Engineer: The target is threonine dehydratase from Bacillaceae.

Target sequence: MEYTLQSIDSAIPCEVTIDDDNGRYMLRNADTSGEVFNSASELTQWVQQHWNEQQFVNPEEFRQLVHHLQEFIEQKKRLT

Starting minibinder: MKRFKFYLFHAGIRYDVNFRANSVSDVRDDAIDYAKWIVRRAKRNFGIEDLHVKIIIEEVDEGKIKEILDMPIDLN

Here is the predicted structure of the unmutated complex.
Amino acid sequence: MEYTLQSIDSAIPCEVTIDDDNGRYMLRNADTSGEVFNSASELTQWVQQHWNEQQFVNPEEFRQLVHHLQEFIEQKKRLT
Amino acid sequence: MKRFKFYLFHAGIRYDVNFRANSVSDVRDDAIDYAKWIVRRAKRNFGIEDLHVKIIIEEVDEGKIKEILDMPIDLN
């Protein structure tokens, strides 16, 4: 799963990748700083704490990102 | 887990990346994968064709550089 969210104040987008098969949960902020997490849950919590839908050109894309992440985490719980 | 930071240099841009891991070898693999991701996105988003990266891996609490990588990225 890969997401690109255009920021209002930067030509550089925020980007997120979730590769559960390889255990990779990574993001990059619009200021080029980044984070690598050990789980999708940690990435999702970080995004909800540090990103605000109002920073994006299309806030709906941020809401969809959070929704998809939460669905992915819930589907993983059901398989365990 | 230990706190690591890696500094990725690509096409004149510096990326500071935080990561928590148990060992340097885990960080190295993730740093290379992060670099592949960054290089791929720079090509897609901005048409940047530079495949070369420098990566400096630091263990934050010790203040020690653990590894330096200076390499081309293979996108295939």

Analyst: All structures and outcomes here are computed predictions, with no laboratory measurement behind them.

Engineer: Is the binder's Trp37Met variant worth synthesizing for tighter binding?

Analyst: No, it is predicted to bind worse, so the starting design remains our template, the best so far. On the binder's helix, Trp37 lies across target Glu15 to Thr17 and Met26 to Arg28, whereas methionine only grazes Thr17. Binder Arg41 also ends up near target Arg28, where like charges may repel.

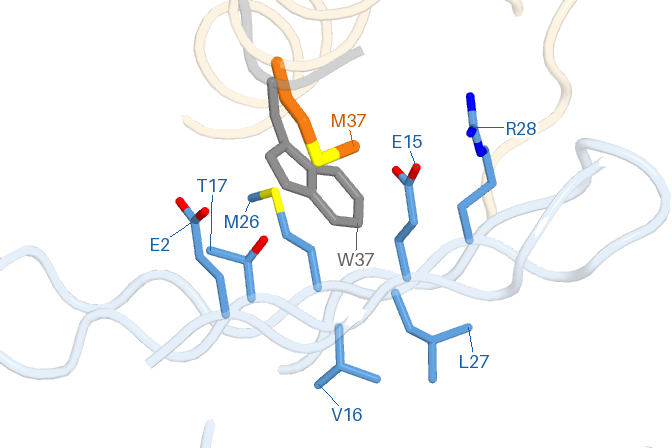
Trp37Met, with the old side chain gray, the new one orange and target residues, including Glu15, Thr17 and Arg28, blue. Throughout, dashed lines are the polar contacts of just the one model drawn; some don't hold up in repeat predictions, and the text doesn't count them.

Engineer: Do Tyr15Ser and Arg41Ser together make the binder less effective?

Analyst: No, far more effective in the prediction, and both enter the template. On the binder's second strand, Ser15 trades tyrosine's packing against target Arg28 and Thr32 for a hydrogen bond to the Thr32 backbone. On the helix, Ser41 hydrogen-bonds to target Glu15, giving up arginine's salt bridges to Glu2 and Glu15, while binder Arg44 takes over pairing with Glu15. This trial cannot divide the credit.

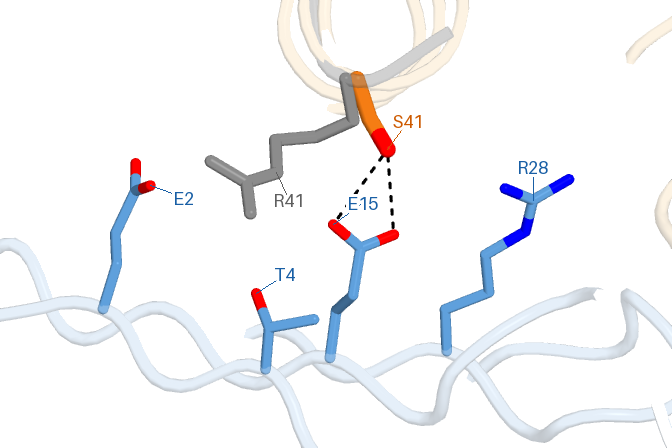
Arg41Ser beside target Glu2, Thr4, Glu15 and Arg28.

Engineer: In which direction do Phe6Val and Phe46Lys push binding?

Analyst: Downward, by prediction, so the template stays. Binder Phe6, on the first strand, rests against target Val36, and binder Phe46, on the helix, against target Ile12. Neither replacement holds a lasting contact, suggesting that one or both hydrophobic patches matter.

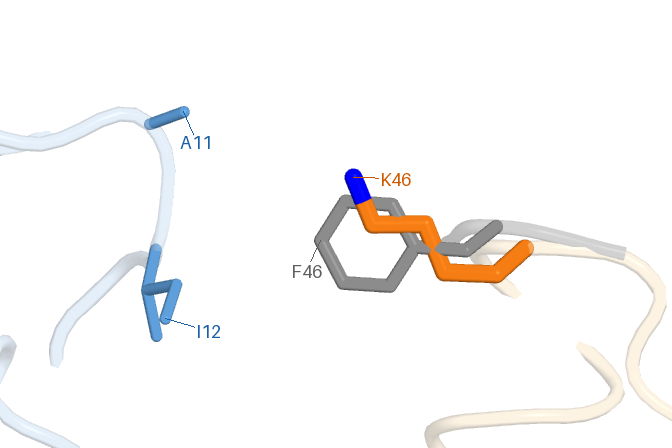
Phe46Lys beside target Ala11 and Ile12.

Engineer: Is a variant with Asp29Gln and Tyr34Thr worth making?

Analyst: No, its predicted binding is far worse, and both edits are dropped. Helix position 29 makes no stable target contact either way. Binder Tyr34, however, nestles against target Met26 and Val36 and hydrogen-bonds to the Leu27 backbone, all of which the short threonine loses. That makes Tyr34Thr the likelier cause, though it is not isolated.

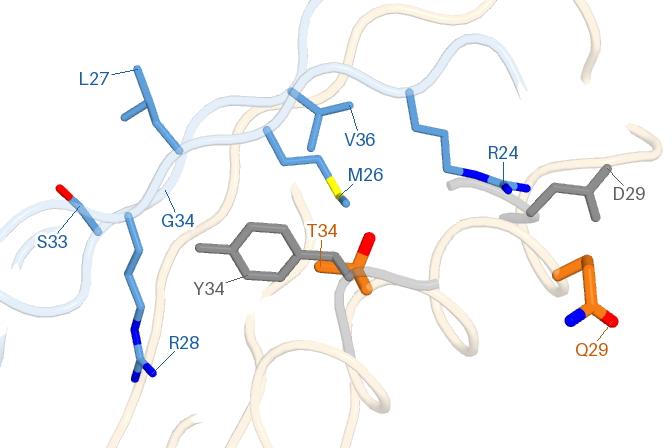
Tyr34Thr and Asp29Gln, with target residues including Met26, Leu27 and Val36.

Engineer: Do Asp16Asn and Trp37Leu render the binder less effective?

Analyst: Yes, far less effective as modelled, so neither is kept. Binder position 16 retains its backbone hydrogen bond with target Gly34. Leu37 reaches only target Glu15 out of the broad patch that tryptophan covers, which is the more plausible source of the loss.

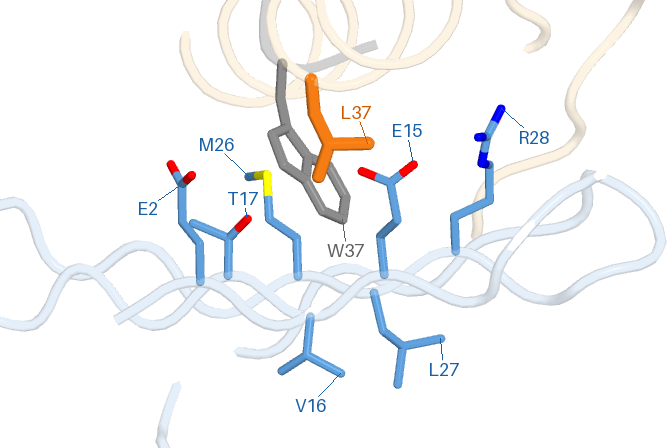
Trp37Leu, with target residues including Glu15, Met26 and Leu27.

Engineer: Which way does Trp37Met push binding on the present template?

Analyst: Upward, the prediction says, and Met37 joins the template. It covers less than tryptophan, but now settles against target Glu15, Met26 and Leu27, while binder Ser41 gains a hydrogen bond to target Arg28. The same edit hurts the starting design, so context matters. Perhaps having serine at binder position 41 lets the helix settle without bringing positive charges together.

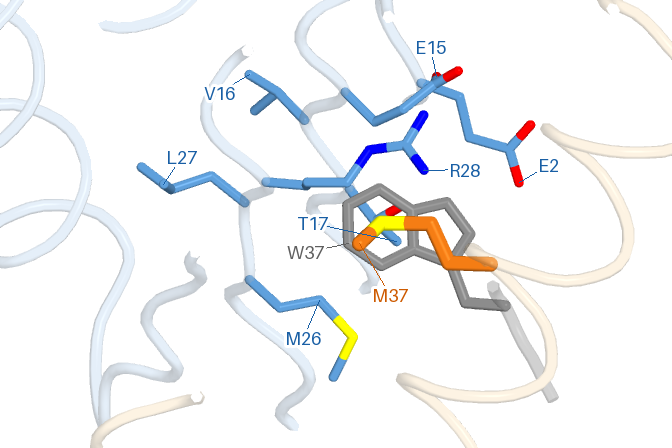
Trp37Met, with target residues including Glu15, Met26, Leu27 and Arg28.

Engineer: Is Ser15Tyr worth synthesizing for a tighter grip?

Analyst: Probably not; predicted binding is about the same, and the template keeps Ser15. Tyrosine regains its packing against target Arg28 and Thr32 but loses serine's hydrogen bond to the Thr32 backbone, apparently an even exchange. This hints that Arg41Ser drives the earlier large gain.

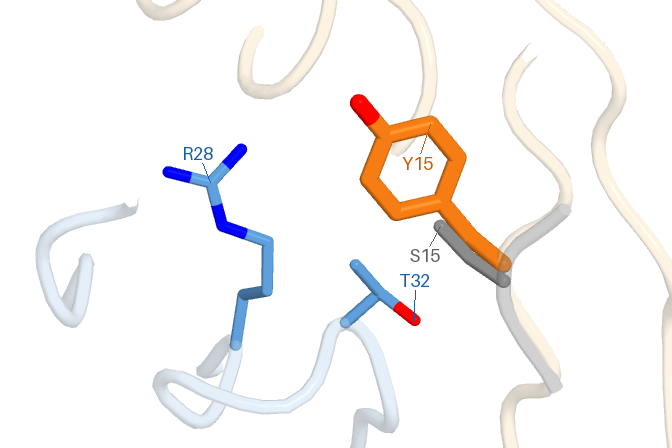
Ser15Tyr beside target Arg28 and Thr32.

Engineer: Does Met37Tyr make the binder less effective?

Analyst: Yes, it is predicted to be far less effective, so Met37 stays. Tyrosine hydrogen-bonds to target Glu15 and touches Thr17, but leaves Met26 and Leu27. Binder Ser41 also loses its bond to target Arg28. The new polar contacts seem a poor substitute for methionine's flexible, nonpolar fit.

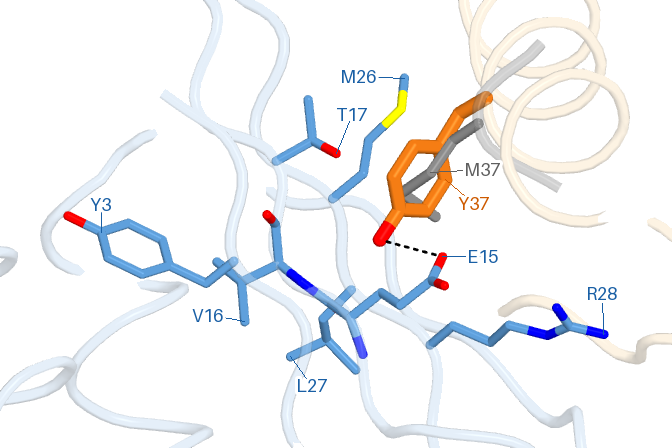
Met37Tyr, with target residues including Glu15, Thr17, Met26 and Leu27.

Engineer: In which direction does Asn18His move binding?

Analyst: Downward in the prediction, leaving the template as it is. Both residues pair the binder's second strand with the backbone of target Gly34 and Val36. Only asparagine also lies against target Glu35 and hydrogen-bonds to it, which may matter on this template.

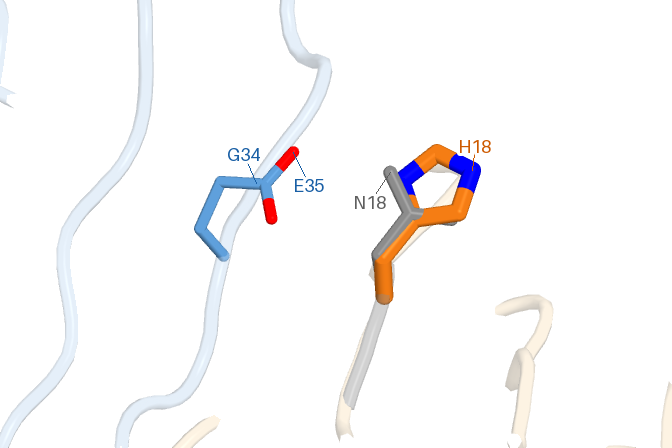
Asn18His beside target Gly34 and Glu35.

Engineer: Is Ser15Tyr combined with Asp30Ala worth making?

Analyst: Yes, likely worth it: predicted binding improves, and both edits enter the template. Tyr15 again lies against target Arg28 and Thr32. On the helix, Ala30 still touches target Arg24 but gives up aspartate's salt bridge to it and the contact with Val36, while binder Tyr34 gains packing against target Leu27. Since Ser15Tyr alone is neutral, Asp30Ala appears responsible, despite removing a salt bridge.

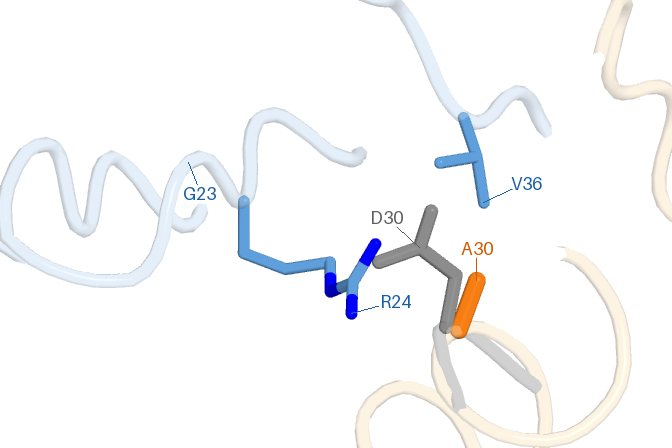
Asp30Ala beside target Gly23, Arg24 and Val36.

Engineer: Do Ala30Asp and Asn45Ile leave the binder less effective?

Analyst: Yes, less effective as computed, so neither is kept. Asp30 restores the salt bridge with target Arg24. Farther along the helix, Ile45 keeps asparagine's contact with target Pro13 but cannot make its hydrogen bond to Glu15. The result fits a preference for alanine over aspartate, though either edit could contribute.

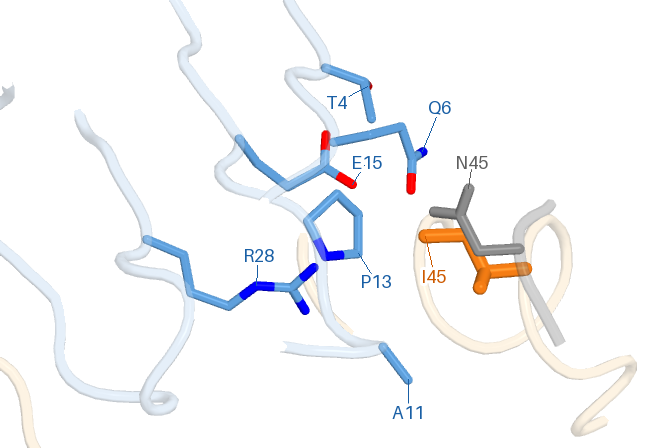
Asn45Ile, with target residues including Ala11, Pro13 and Glu15.

Engineer: Where do Phe19Leu and Asn45Leu push binding?

Analyst: Nowhere much; predicted binding stays put, as does the template. On the second strand, Leu19 preserves phenylalanine's hydrophobic contact with target Val36. Leu45 still meets target Pro13 but loses the hydrogen bond to Glu15, suggesting that bond is dispensable here.

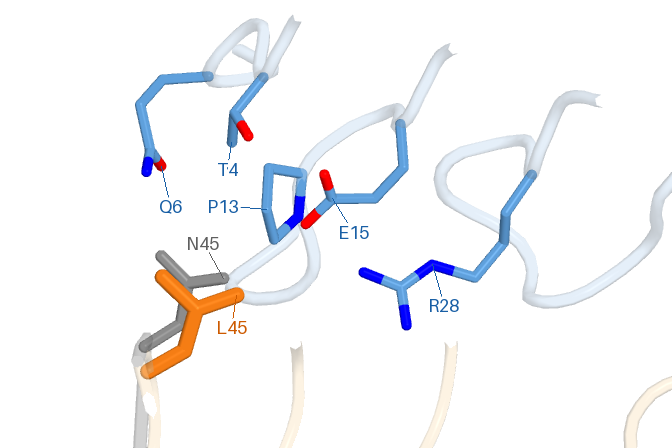
Asn45Leu, with target residues including Pro13 and Glu15.

Engineer: Would Ala30Gln be worth synthesizing?

Analyst: Probably not; modelled binding looks unchanged, and Ala30 stays. Glutamine keeps the contact with target Arg24, reaches Val36 and hydrogen-bonds to the Gly23 backbone. A longer, flexible, neutral side chain evidently fits, but its extra contacts bring no clear benefit.

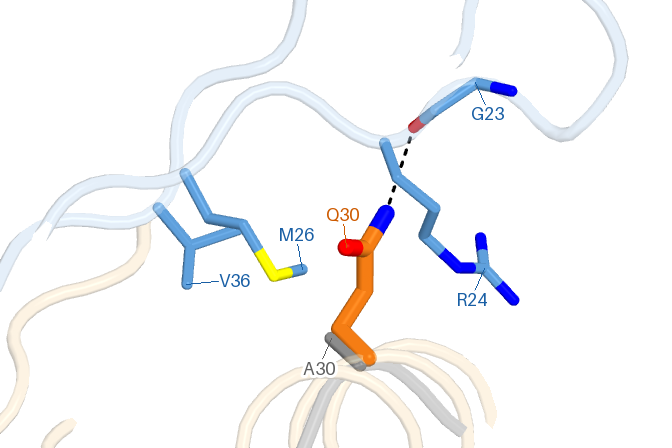
Ala30Gln beside target Gly23, Arg24, Met26 and Val36.

Engineer: Does Ala30Tyr render the binder less effective?

Analyst: Yes, far less effective by prediction, so it is set aside. Where alanine touches only target Arg24, tyrosine adds Met26 and Val36 and hydrogen-bonds to the backbones of Gly23, Tyr25 and Phe37. These richer contacts do not explain the drop.

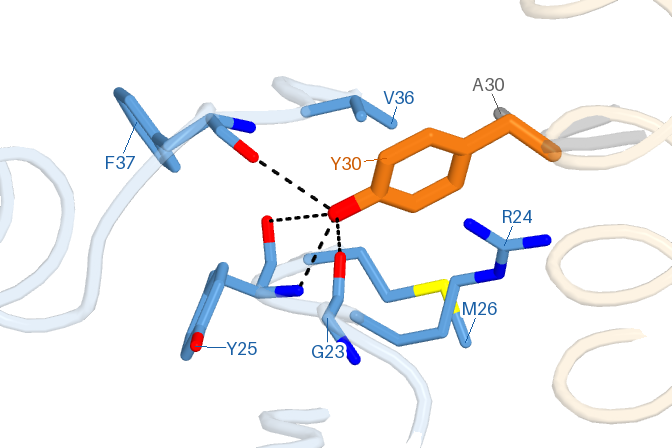
Ala30Tyr, with target residues including Gly23, Arg24, Tyr25 and Phe37.

Engineer: In which direction do Asn18His and Phe19Leu together push binding?

Analyst: Neither way appreciably, according to the prediction, and the template stands. His18 keeps the backbone pairing but again loses target Glu35, while Leu19 holds on to target Val36. Histidine's earlier penalty does not appear, which could reflect either Leu19 or the changed template.

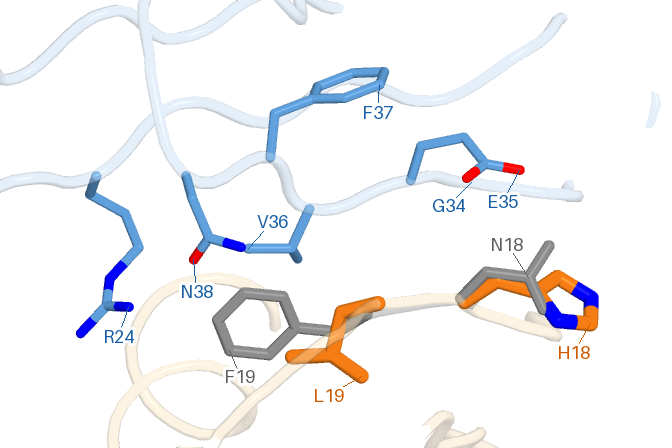
Asn18His and Phe19Leu, with target residues including Gly34, Glu35 and Val36.

Engineer: Is Ala30Leu worth making for tighter binding?

Analyst: No, it is expected to bind far worse, so alanine remains. Leucine likewise touches target Arg24, but elsewhere binder Phe6 leaves target Val36, binder Asn18 loses its packing against target Glu35, and binder Arg20 loses its backbone hydrogen bond to target Asn38. Branched bulk may unsettle the neighboring strands in a way that flexible glutamine avoids.

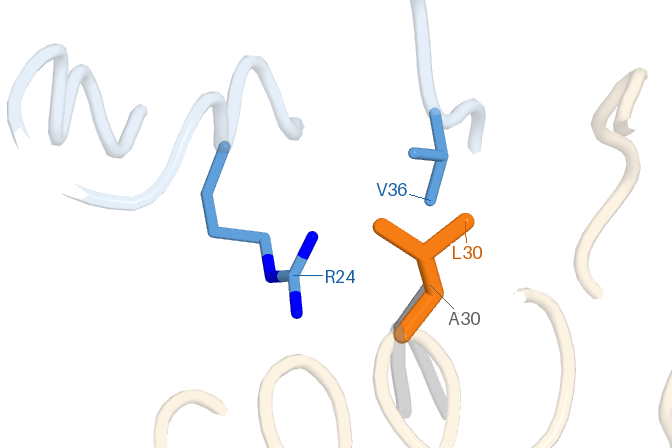
Ala30Leu beside target Arg24 and Val36.

Engineer: Does Asn45Leu alone make the binder less effective?

Analyst: No, about equally effective as modelled, and the template keeps Asn45. Leucine retains the contact with target Pro13 without the hydrogen bond to Glu15. Binder Phe46 also slips away from target Ala11 and Ile12, so this end of the helix seems forgiving.

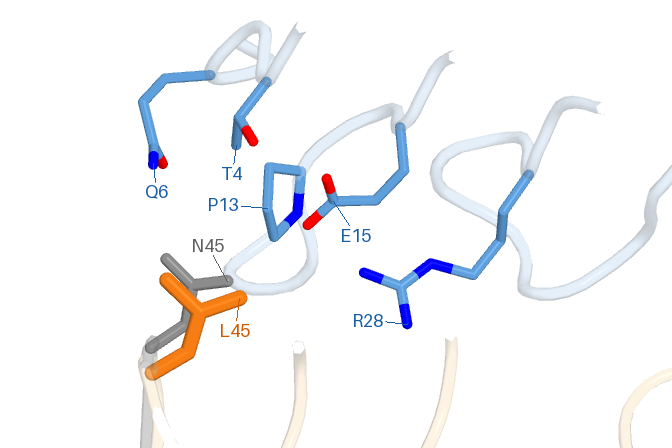
Asn45Leu, with target residues including Thr4, Pro13 and Glu15.

Engineer: Which way do Val17Ser and Ser41Tyr push binding?

Analyst: Sharply downward in the prediction, and neither is kept. On the second strand, Ser17 holds valine's contact with target Gly34 but loses Glu35. Tyr41 spreads over target Ile12, Pro13, Glu15 and Arg28, forfeiting serine's hydrogen bonds to Glu15 and Arg28. Binder Tyr34 also loses its hold on target Leu27. The new ring may displace the helix, but the edits' effects cannot be separated.

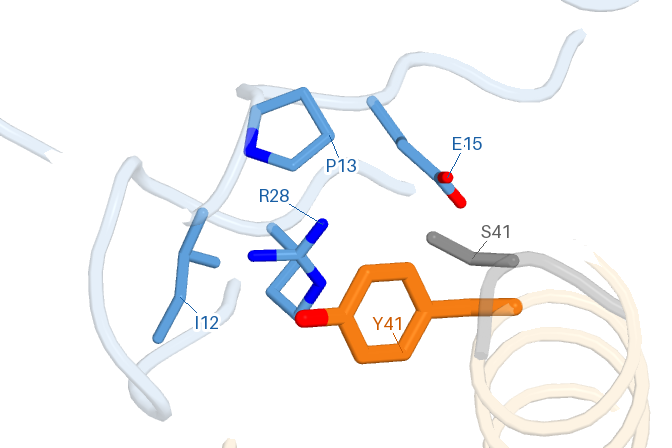
Ser41Tyr beside target Ile12, Pro13, Glu15 and Arg28.

Engineer: Which design is best overall?

Analyst: The template carrying Asp30Ala, Trp37Met and Arg41Ser, with Tyr15 as at the start. Its interface is confidently modelled, and it is predicted to bind far better than the starting design.

Final sequence: MKRFKFYLFHAGIRYDVNFRANSVSDVRDAAIDYAKMIVRSAKRNFGIEDLHVKIIIEEVDEGKIKEILDMPIDLN

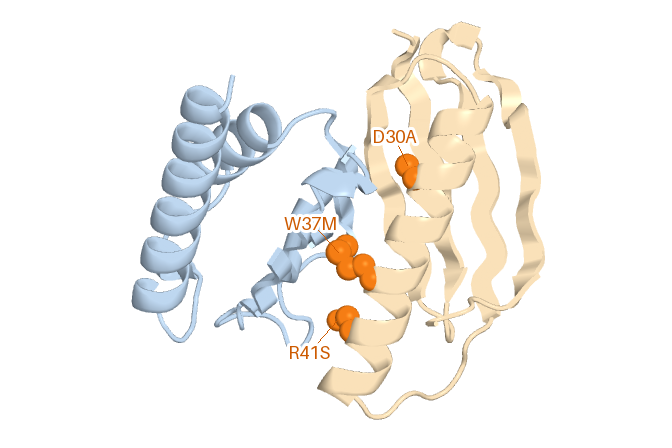
The whole final complex, with the target pale blue, the binder pale orange and the side chains that differ from the start as orange spheres.

Engineer: What does this target want from a binder?

Analyst: The predictions favor a binder strand, residues 14 to 20, running along target Thr32 to Asn38, with backbone pairing at binder positions 16 and 18 and hydrophobic side chains at 6 and 19 against target Val36. Binder Val17 and Asn18 are the safer choices, while position 15 takes serine or tyrosine.

On the helix, they favor Tyr34 against target Met26 and Leu27, and a small polar serine at 41 bridging target Glu15 and Arg28. With that serine present, flexible methionine at 37 does better than tryptophan. Binder position 30 suits alanine or glutamine, and 45 accepts asparagine or leucine.

They disfavor aspartate and especially leucine or tyrosine at binder position 30, as well as tyrosine at 37. Paired edits also cast doubt on threonine at 34, leucine at 37 and arginine or tyrosine at 41. Extra contacts alone do not ensure better predicted binding, so each side chain needs judging alongside its neighbors.